The target was Gar1, a protein of the H/ACA RNA-protein complex, from a Thermoproteota archaeon. The binder, an antibody Fv, was modelled against a basic patch formed by Gar1's N-terminus and nearby loops and strands. All structures here were computed, and every change in binding is a prediction rather than a measurement.

Target sequence: MRRFGRIVKVTRSRNFLIKLYTKIEKDPKDLKVVTRKMEIIGVVRDVIGRVEKPYALVKVLVPLHLAEDYIGADTYLLSKEEEKKLLRRSSNV

Starting Fv: VH: QVQLVESGGGLIQPGGSLRLSCAVSGFTVSKRDMTWVRQAPGKGLEWVSVIITVGSTFYADSVVGRFTISRDNSKNTLYLQMNSLRAEDTAVYYCASPEGYEPPNDSLAYWGQGTLVTVSS VL: DIQMTQSPSTLSASVGDRVTITCRASQSVAKFLAWYQQKPGKAPKLLIYDATSLQSGVPSRFSGSGSGTEFTLTISSLQPDDFATYYCQQLQYFPPHTFGQGTKVDIK

Numbering runs sequentially along each chain, without an antibody numbering scheme. Each variant was compared with the reference, the best design up to that point.

## Variant 1

Heavy-chain D33N was predicted to destabilize the complex. Asp33, in CDR-H1, had formed a salt bridge with Gar1 Arg36, and with Asn the Fv could not be placed reliably. Asn is similar in size but neutral, so the charge probably mattered.

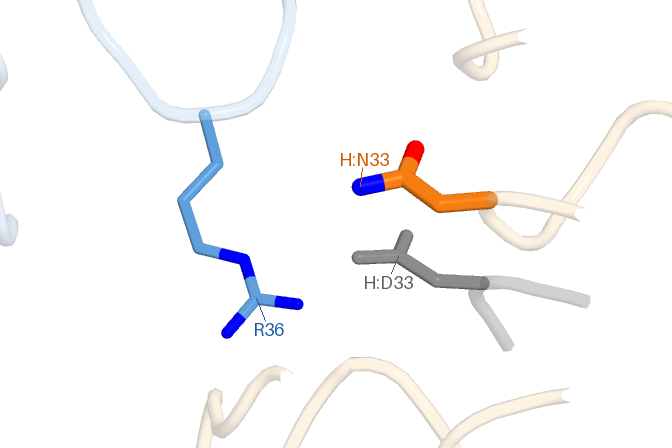
Heavy-chain D33N beside Gar1 Arg36, with the old side chain in gray, the new one in orange and target residues in blue. Here and below, any dashes link polar atoms that lie close in one sampled model; the discussion ignores those that don't recur across predictions.

## Variant 2

Heavy-chain F58A was predicted to be damaging. The CDR-H2 ring had rested against Gar1 Met38. The Ala variant gave no dependable structure, but a methyl group would presumably leave that hydrophobic contact unfilled.

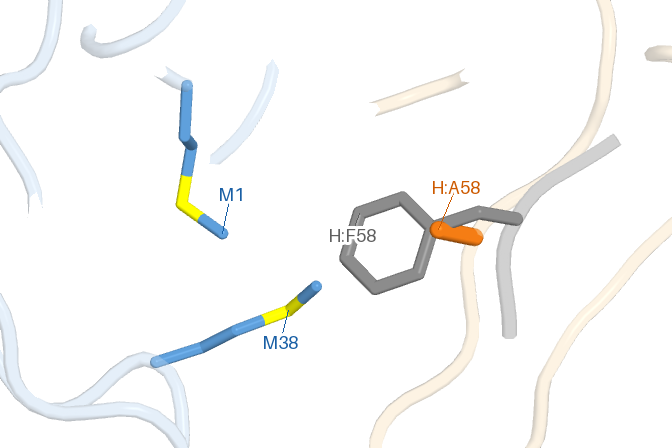
Heavy-chain F58A with Gar1 Met1 and Met38.

## Variant 3

Heavy-chain Y101F with light-chain Y93E and F94D was predicted to destabilize the complex severely. Tyr101 had lain against Gar1 Arg36, Tyr93 had packed against and hydrogen-bonded to Gar1 Arg2, and Phe94 had covered Gar1 Met1 and Tyr76. No reliable binding mode remained. A carboxylate in Phe94's hydrophobic spot was a plausible cause, though the swaps were not separated.

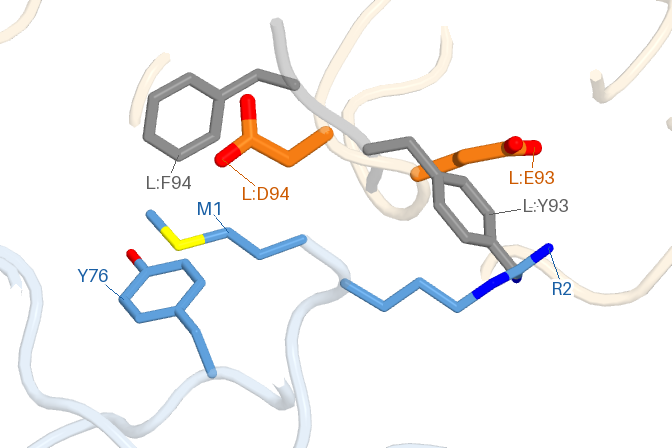
Light-chain Y93E and F94D with Gar1 Met1, Arg2 and Tyr76.

## Variant 4

Light-chain S28G and Q92M were together predicted to stabilize the complex greatly, and became part of the reference. Met92, in CDR-L3, kept the backbone-to-backbone hydrogen bond to Gar1 Arg3 and added packing against it, as suits a flexible nonpolar chain beside an arginine's aliphatic stem. Gly28 gave up a faint contact with Gar1 Glu25, while light-chain Ala30 reached Gar1 Tyr21. Either swap could have contributed.

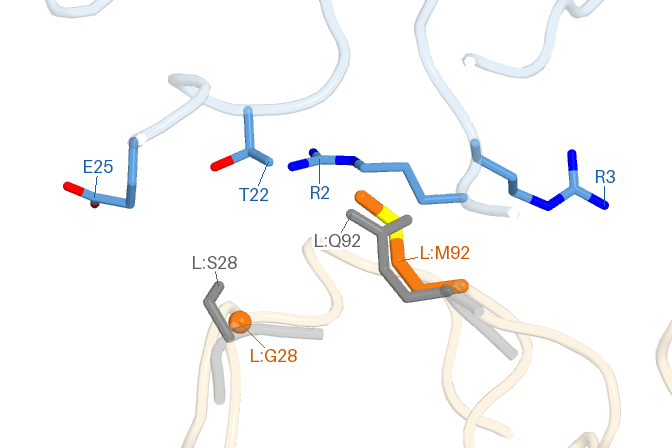
Light-chain Q92M and S28G with Gar1 Arg2, Arg3, Thr22 and Glu25.

## Variant 5

Adding hydroxyls through light-chain F32Y and F94Y was predicted to be very damaging. Phe32 had sat against Gar1 Arg3 and Tyr21, and Phe94 against Gar1 Met1 and Tyr76. The new pose was too uncertain to interpret, but at least one site may have lacked room or a partner for a hydroxyl.

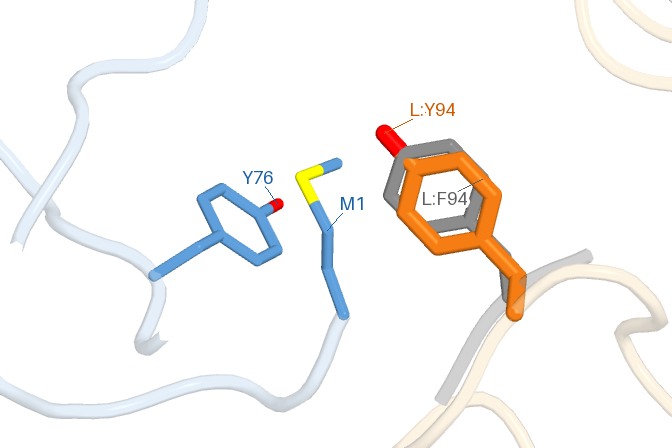
Light-chain F94Y with Gar1 Met1 and Tyr76.

## Variant 6

Heavy-chain S56L was predicted to be advantageous and was carried forward. Ser56, in CDR-H2, had only grazed Gar1 Met38, whereas Leu packed against it. The gain likely came from burying more nonpolar surface.

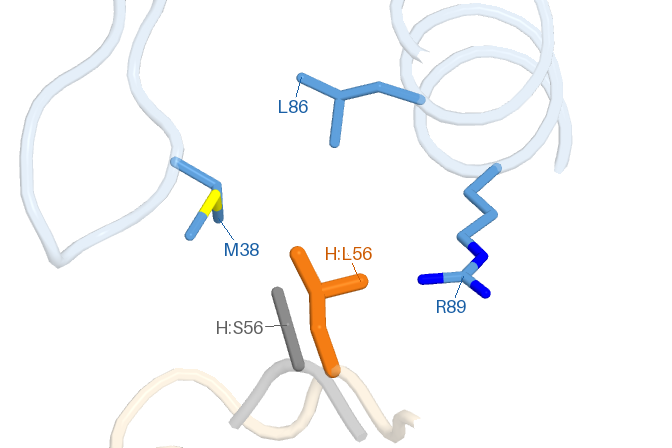
Heavy-chain S56L with Gar1 Met38, Leu86 and Arg89.

## Variant 7

Heavy-chain L56Y plus light-chain M92Q was predicted to destabilize the complex sharply. Tyr56 extended beyond Gar1 Met38 to Leu86 and Arg89 on the target's helix. Gln92 still packed against Gar1 Arg3 and added a hydrogen bond to its backbone. Heavy-chain Pro104 lost contact with Gar1 Arg36, but overall the contacts did not explain so large a setback.

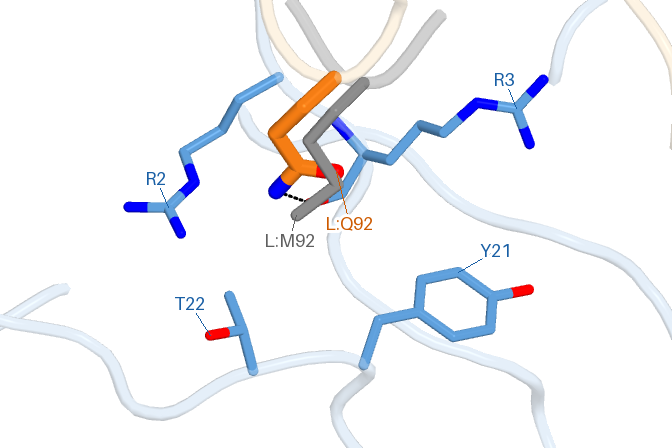
Light-chain M92Q with Gar1 Arg2, Arg3, Tyr21 and Thr22.

## Variant 8

Heavy-chain F58W with light-chain G28S and P96V was predicted to stabilize the complex, giving a new reference. Phe58 had by then been lying against Gar1 Met1, while the larger Trp spanned Gar1 Met38 and Arg89. An indole suits both methionine and arginine, making it the likeliest contributor, although it was not tested alone. The restored Ser28 just brushed Gar1 Thr22, position 96 had no persistent target contact either way, and light-chain Ala30 left Gar1 Tyr21.

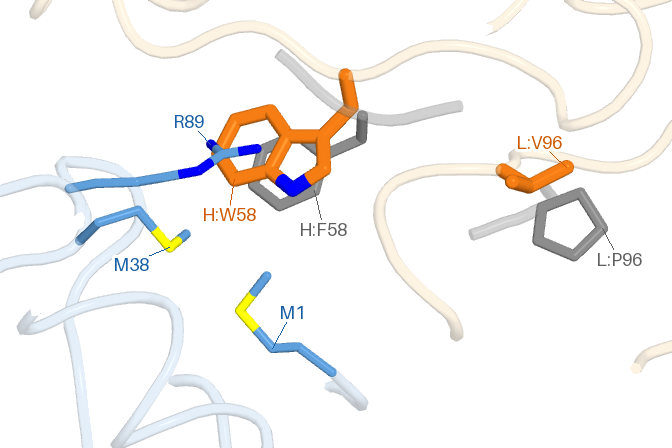
Heavy-chain F58W and light-chain P96V with Gar1 Met1, Met38 and Arg89.

## Variant 9

Heavy-chain K31R with light-chain Y93D was predicted to be tolerated, and the reference stayed as it was. Position 31 made no lasting contact with Gar1. Asp93 kept the packing against Gar1 Arg2 and added a salt bridge. Light-chain Gln27 and Ser28 also hydrogen-bonded to that arginine and Ala30 regained Gar1 Tyr21, all without net benefit.

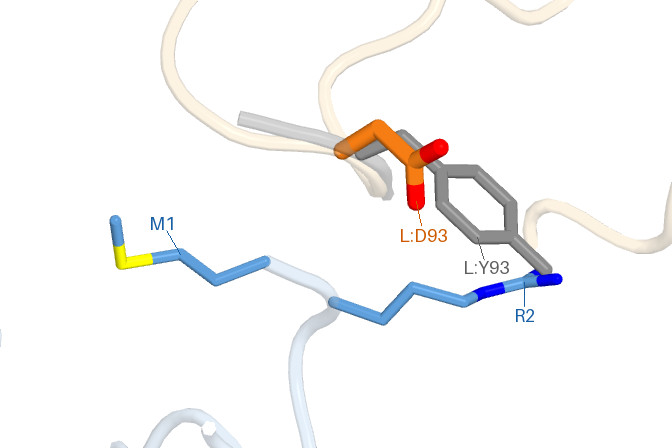
Light-chain Y93D with Gar1 Met1 and Arg2.

## Variant 10

The pairing of heavy-chain I52L and light-chain Y93V was predicted to be damaging. Ile52 had packed against Gar1 Lys37, but Leu met Gar1 Met38 instead, and heavy-chain Trp58 lost Gar1 Arg89. Val93 stayed against Gar1 Arg2. Disturbed CDR-H2 packing may have outweighed new light-chain contacts with Gar1 Tyr21 and Thr22.

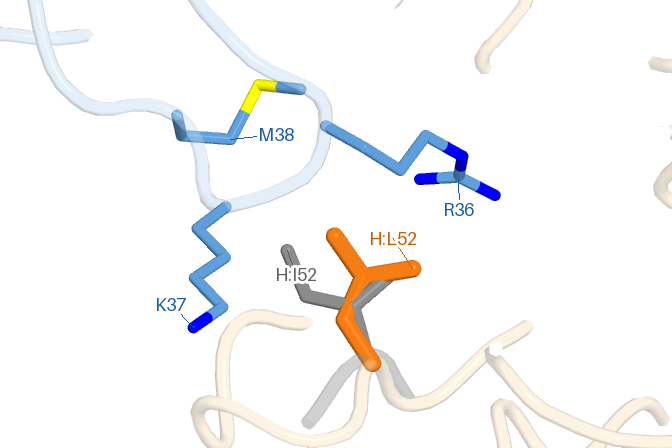
Heavy-chain I52L with Gar1 Arg36, Lys37 and Met38.

## Variant 11

Heavy-chain W58I and D106W with light-chain Y93M were predicted to destabilize the complex badly. Ile58 held neither Gar1 Met38 nor Arg89. In CDR-H3, Trp106 traded salt bridges with Gar1 Arg3 and Arg36 for packing against Gar1 Tyr76. Met93 added Gar1 Met1 to its Arg2 contact, but this and other small gains apparently could not offset those losses.

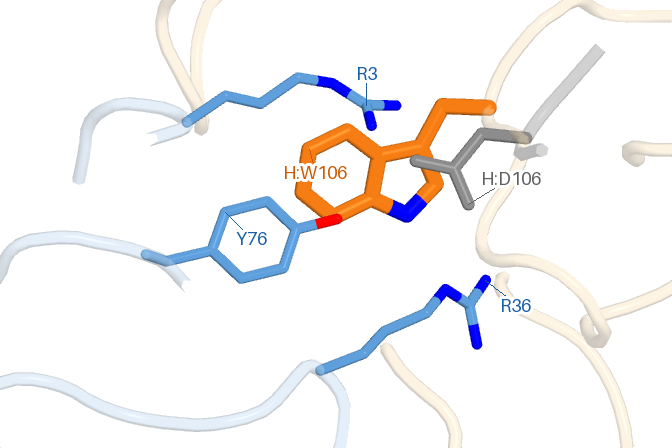
Heavy-chain D106W with Gar1 Arg3, Arg36 and Tyr76.

## Variant 12

Light-chain Y93D alone was predicted to be tolerated and was not kept. The salt bridge and neighbouring hydrogen bonds to Gar1 Arg2 reappeared. The cost of desolvating the charges and losing the ring may have cancelled their value.

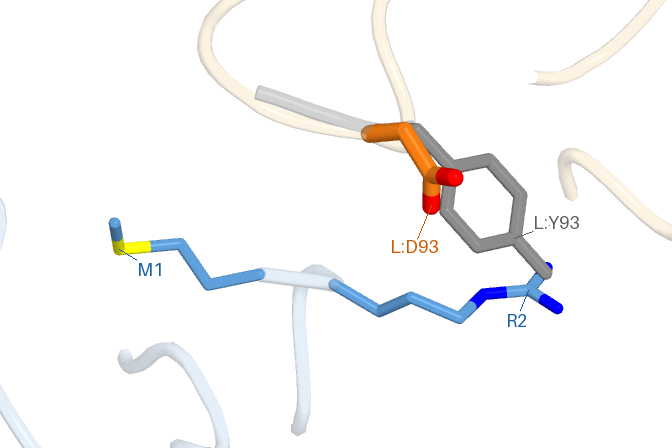
Light-chain Y93D with Gar1 Met1 and Arg2.

## Variant 13

On its own, heavy-chain K31R was predicted to be neutral, so the reference stood. Neither Lys nor Arg engaged Gar1 consistently, and the charge was unchanged.

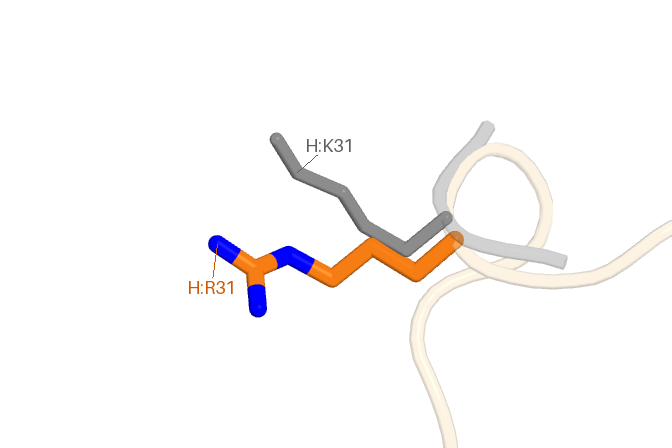
Heavy-chain K31R, with no target residue near enough to be drawn.

## Variant 14

Light-chain F32T was predicted to be highly damaging. Thr still touched Gar1 Arg3 but no longer reached Gar1 Tyr21. Arg3 also lost its salt bridge with heavy-chain Asp106 and its hydrogen bond to the backbone of light-chain Leu91. The CDR-L1 ring thus seemed to hold the arginine in place for other partners.

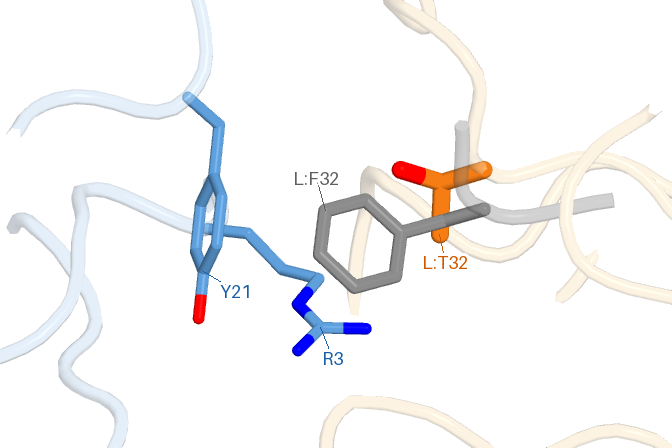
Light-chain F32T with Gar1 Arg3 and Tyr21.

## Variant 15

Heavy-chain I52R was predicted to destabilize the complex. In place of Ile's contact with Gar1 Lys37, Arg lay against Gar1 Arg36, bringing like charges together. Light-chain Phe94 also lost Gar1 Met38 and Tyr76. Repulsion and poorer fit probably outweighed added light-chain contacts with Gar1 Tyr21 and Thr22.

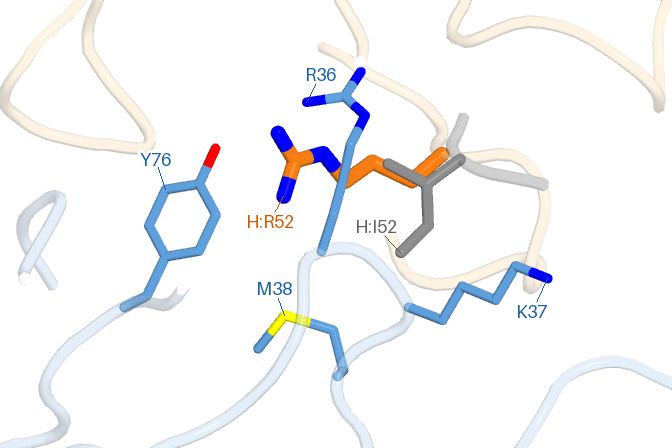
Heavy-chain I52R with Gar1 Arg36, Lys37, Met38 and Tyr76.

## Variant 16

Combining heavy-chain I52T with light-chain M92T and F94L was predicted to be severely damaging. Ile52 had contacted Gar1 Lys37, Met92 had bonded to the Gar1 Arg3 backbone, and Phe94 had nestled among Gar1 Met1, Arg36, Met38 and Tyr76. All three side chains shrank, perhaps removing too much packing, but without a trustworthy pose no single cause stood out.

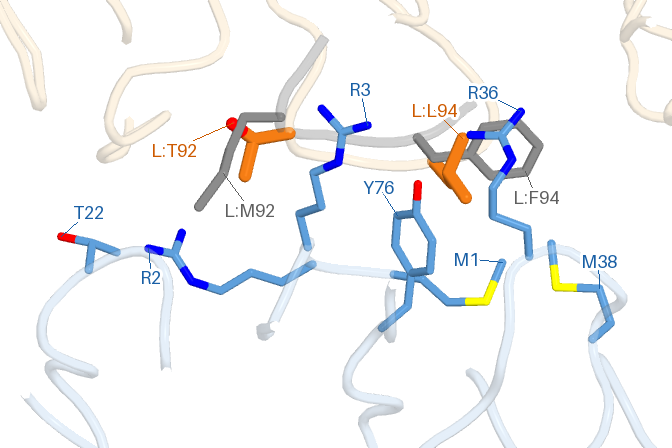
Light-chain F94L and M92T with Gar1 Met1, Arg2, Arg3, Thr22, Arg36, Met38 and Tyr76.

## Variant 17

Light-chain M92I was predicted to destabilize the complex. Ile retained the backbone bond to Gar1 Arg3, which was Met's only steady contact in this reference, and added packing against Gar1 Arg2 and Arg3. The contacts did not account for the result, though a beta-branched residue might strain the loop.

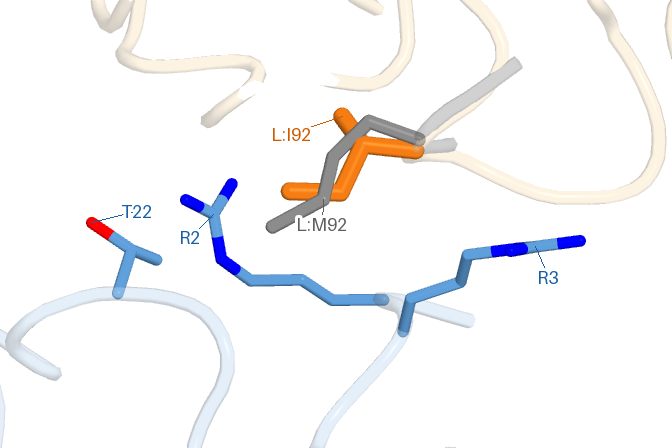
Light-chain M92I with Gar1 Arg2, Arg3 and Thr22.

## Variant 18

Heavy-chain Y101S and P104D with light-chain F32P were predicted to be very damaging. Position 101 had no steady target contact with either residue. Pro104 had packed against Gar1 Asp74, whereas Asp104 gained backbone hydrogen bonds and a salt bridge to Gar1 Arg6 but sat near Asp74's like charge. Pro32 lost Gar1 Tyr21, and light-chain Leu91 lost its bond to Gar1 Arg3, echoing F32T. Both the repulsion and the missing ring may have contributed.

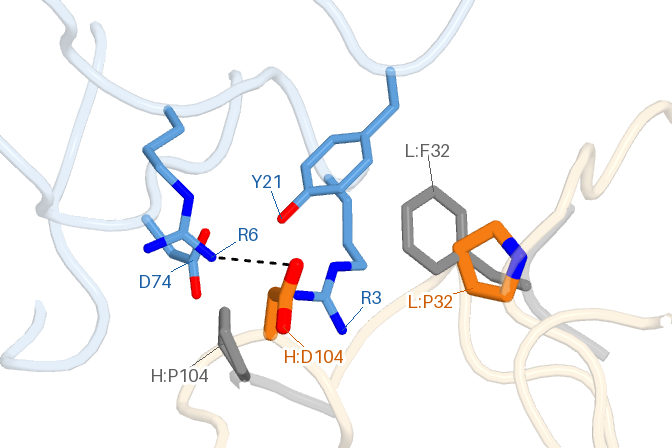
Heavy-chain P104D and light-chain F32P with Gar1 Arg3, Arg6, Tyr21 and Asp74, the old binder laid onto the new pose.

## What the predictions favored

The best design was variant 8, carrying heavy-chain S56L and F58W and light-chain Q92M and P96V. It was predicted to be far more favorable than the start, with a confidently modelled interface.

Final Fv: VH: QVQLVESGGGLIQPGGSLRLSCAVSGFTVSKRDMTWVRQAPGKGLEWVSVIITVGLTWYADSVVGRFTISRDNSKNTLYLQMNSLRAEDTAVYYCASPEGYEPPNDSLAYWGQGTLVTVSS VL: DIQMTQSPSTLSASVGDRVTITCRASQSVAKFLAWYQQKPGKAPKLLIYDATSLQSGVPSRFSGSGSGTEFTLTISSLQPDDFATYYCQQLMYFPVHTFGQGTKVDIK

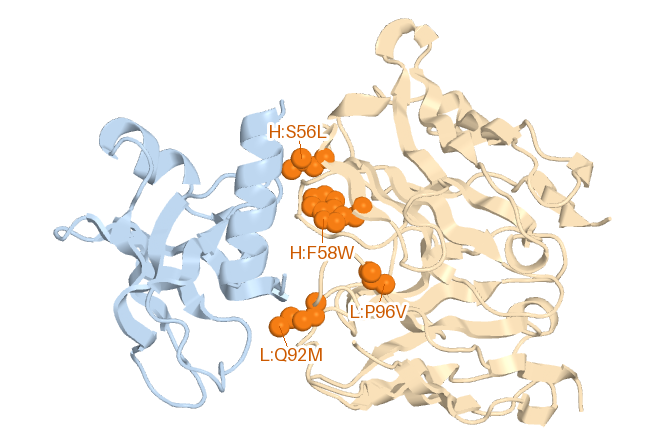
The final complex, with Gar1 in pale blue, the Fv in pale orange and side chains differing from the start as orange spheres.

The predictions favored acidic residues at heavy-chain 33 and 106, facing Gar1 Arg36 and, for Asp106, Arg3 as well. Around those salt bridges they favored nonpolar packing: light-chain Phe32 against Gar1 Arg3 and Tyr21, light-chain Phe94 in the Gar1 Met1 and Tyr76 cluster, heavy-chain Ile52 against Gar1 Lys37, and heavy-chain Leu56 and Trp58 across Gar1 Met38 and Arg89. The backbone of light-chain 91, 92 and 94 bonded to Gar1's N-terminus, with Met preferred over Ile at 92. Heavy-chain 31 accepted Arg and light-chain 93 accepted Asp, without predicted gain.

The changes to avoid were neutralizing Asp33, shrinking the rings at heavy-chain 58 or light-chain 32, and placing a positive charge beside Gar1 Arg36. Replacing Phe94 or Asp106, or putting an acid near Gar1 Asp74, also looked risky, though these were seen only in combinations. Extra contacts alone did not reliably improve predicted binding.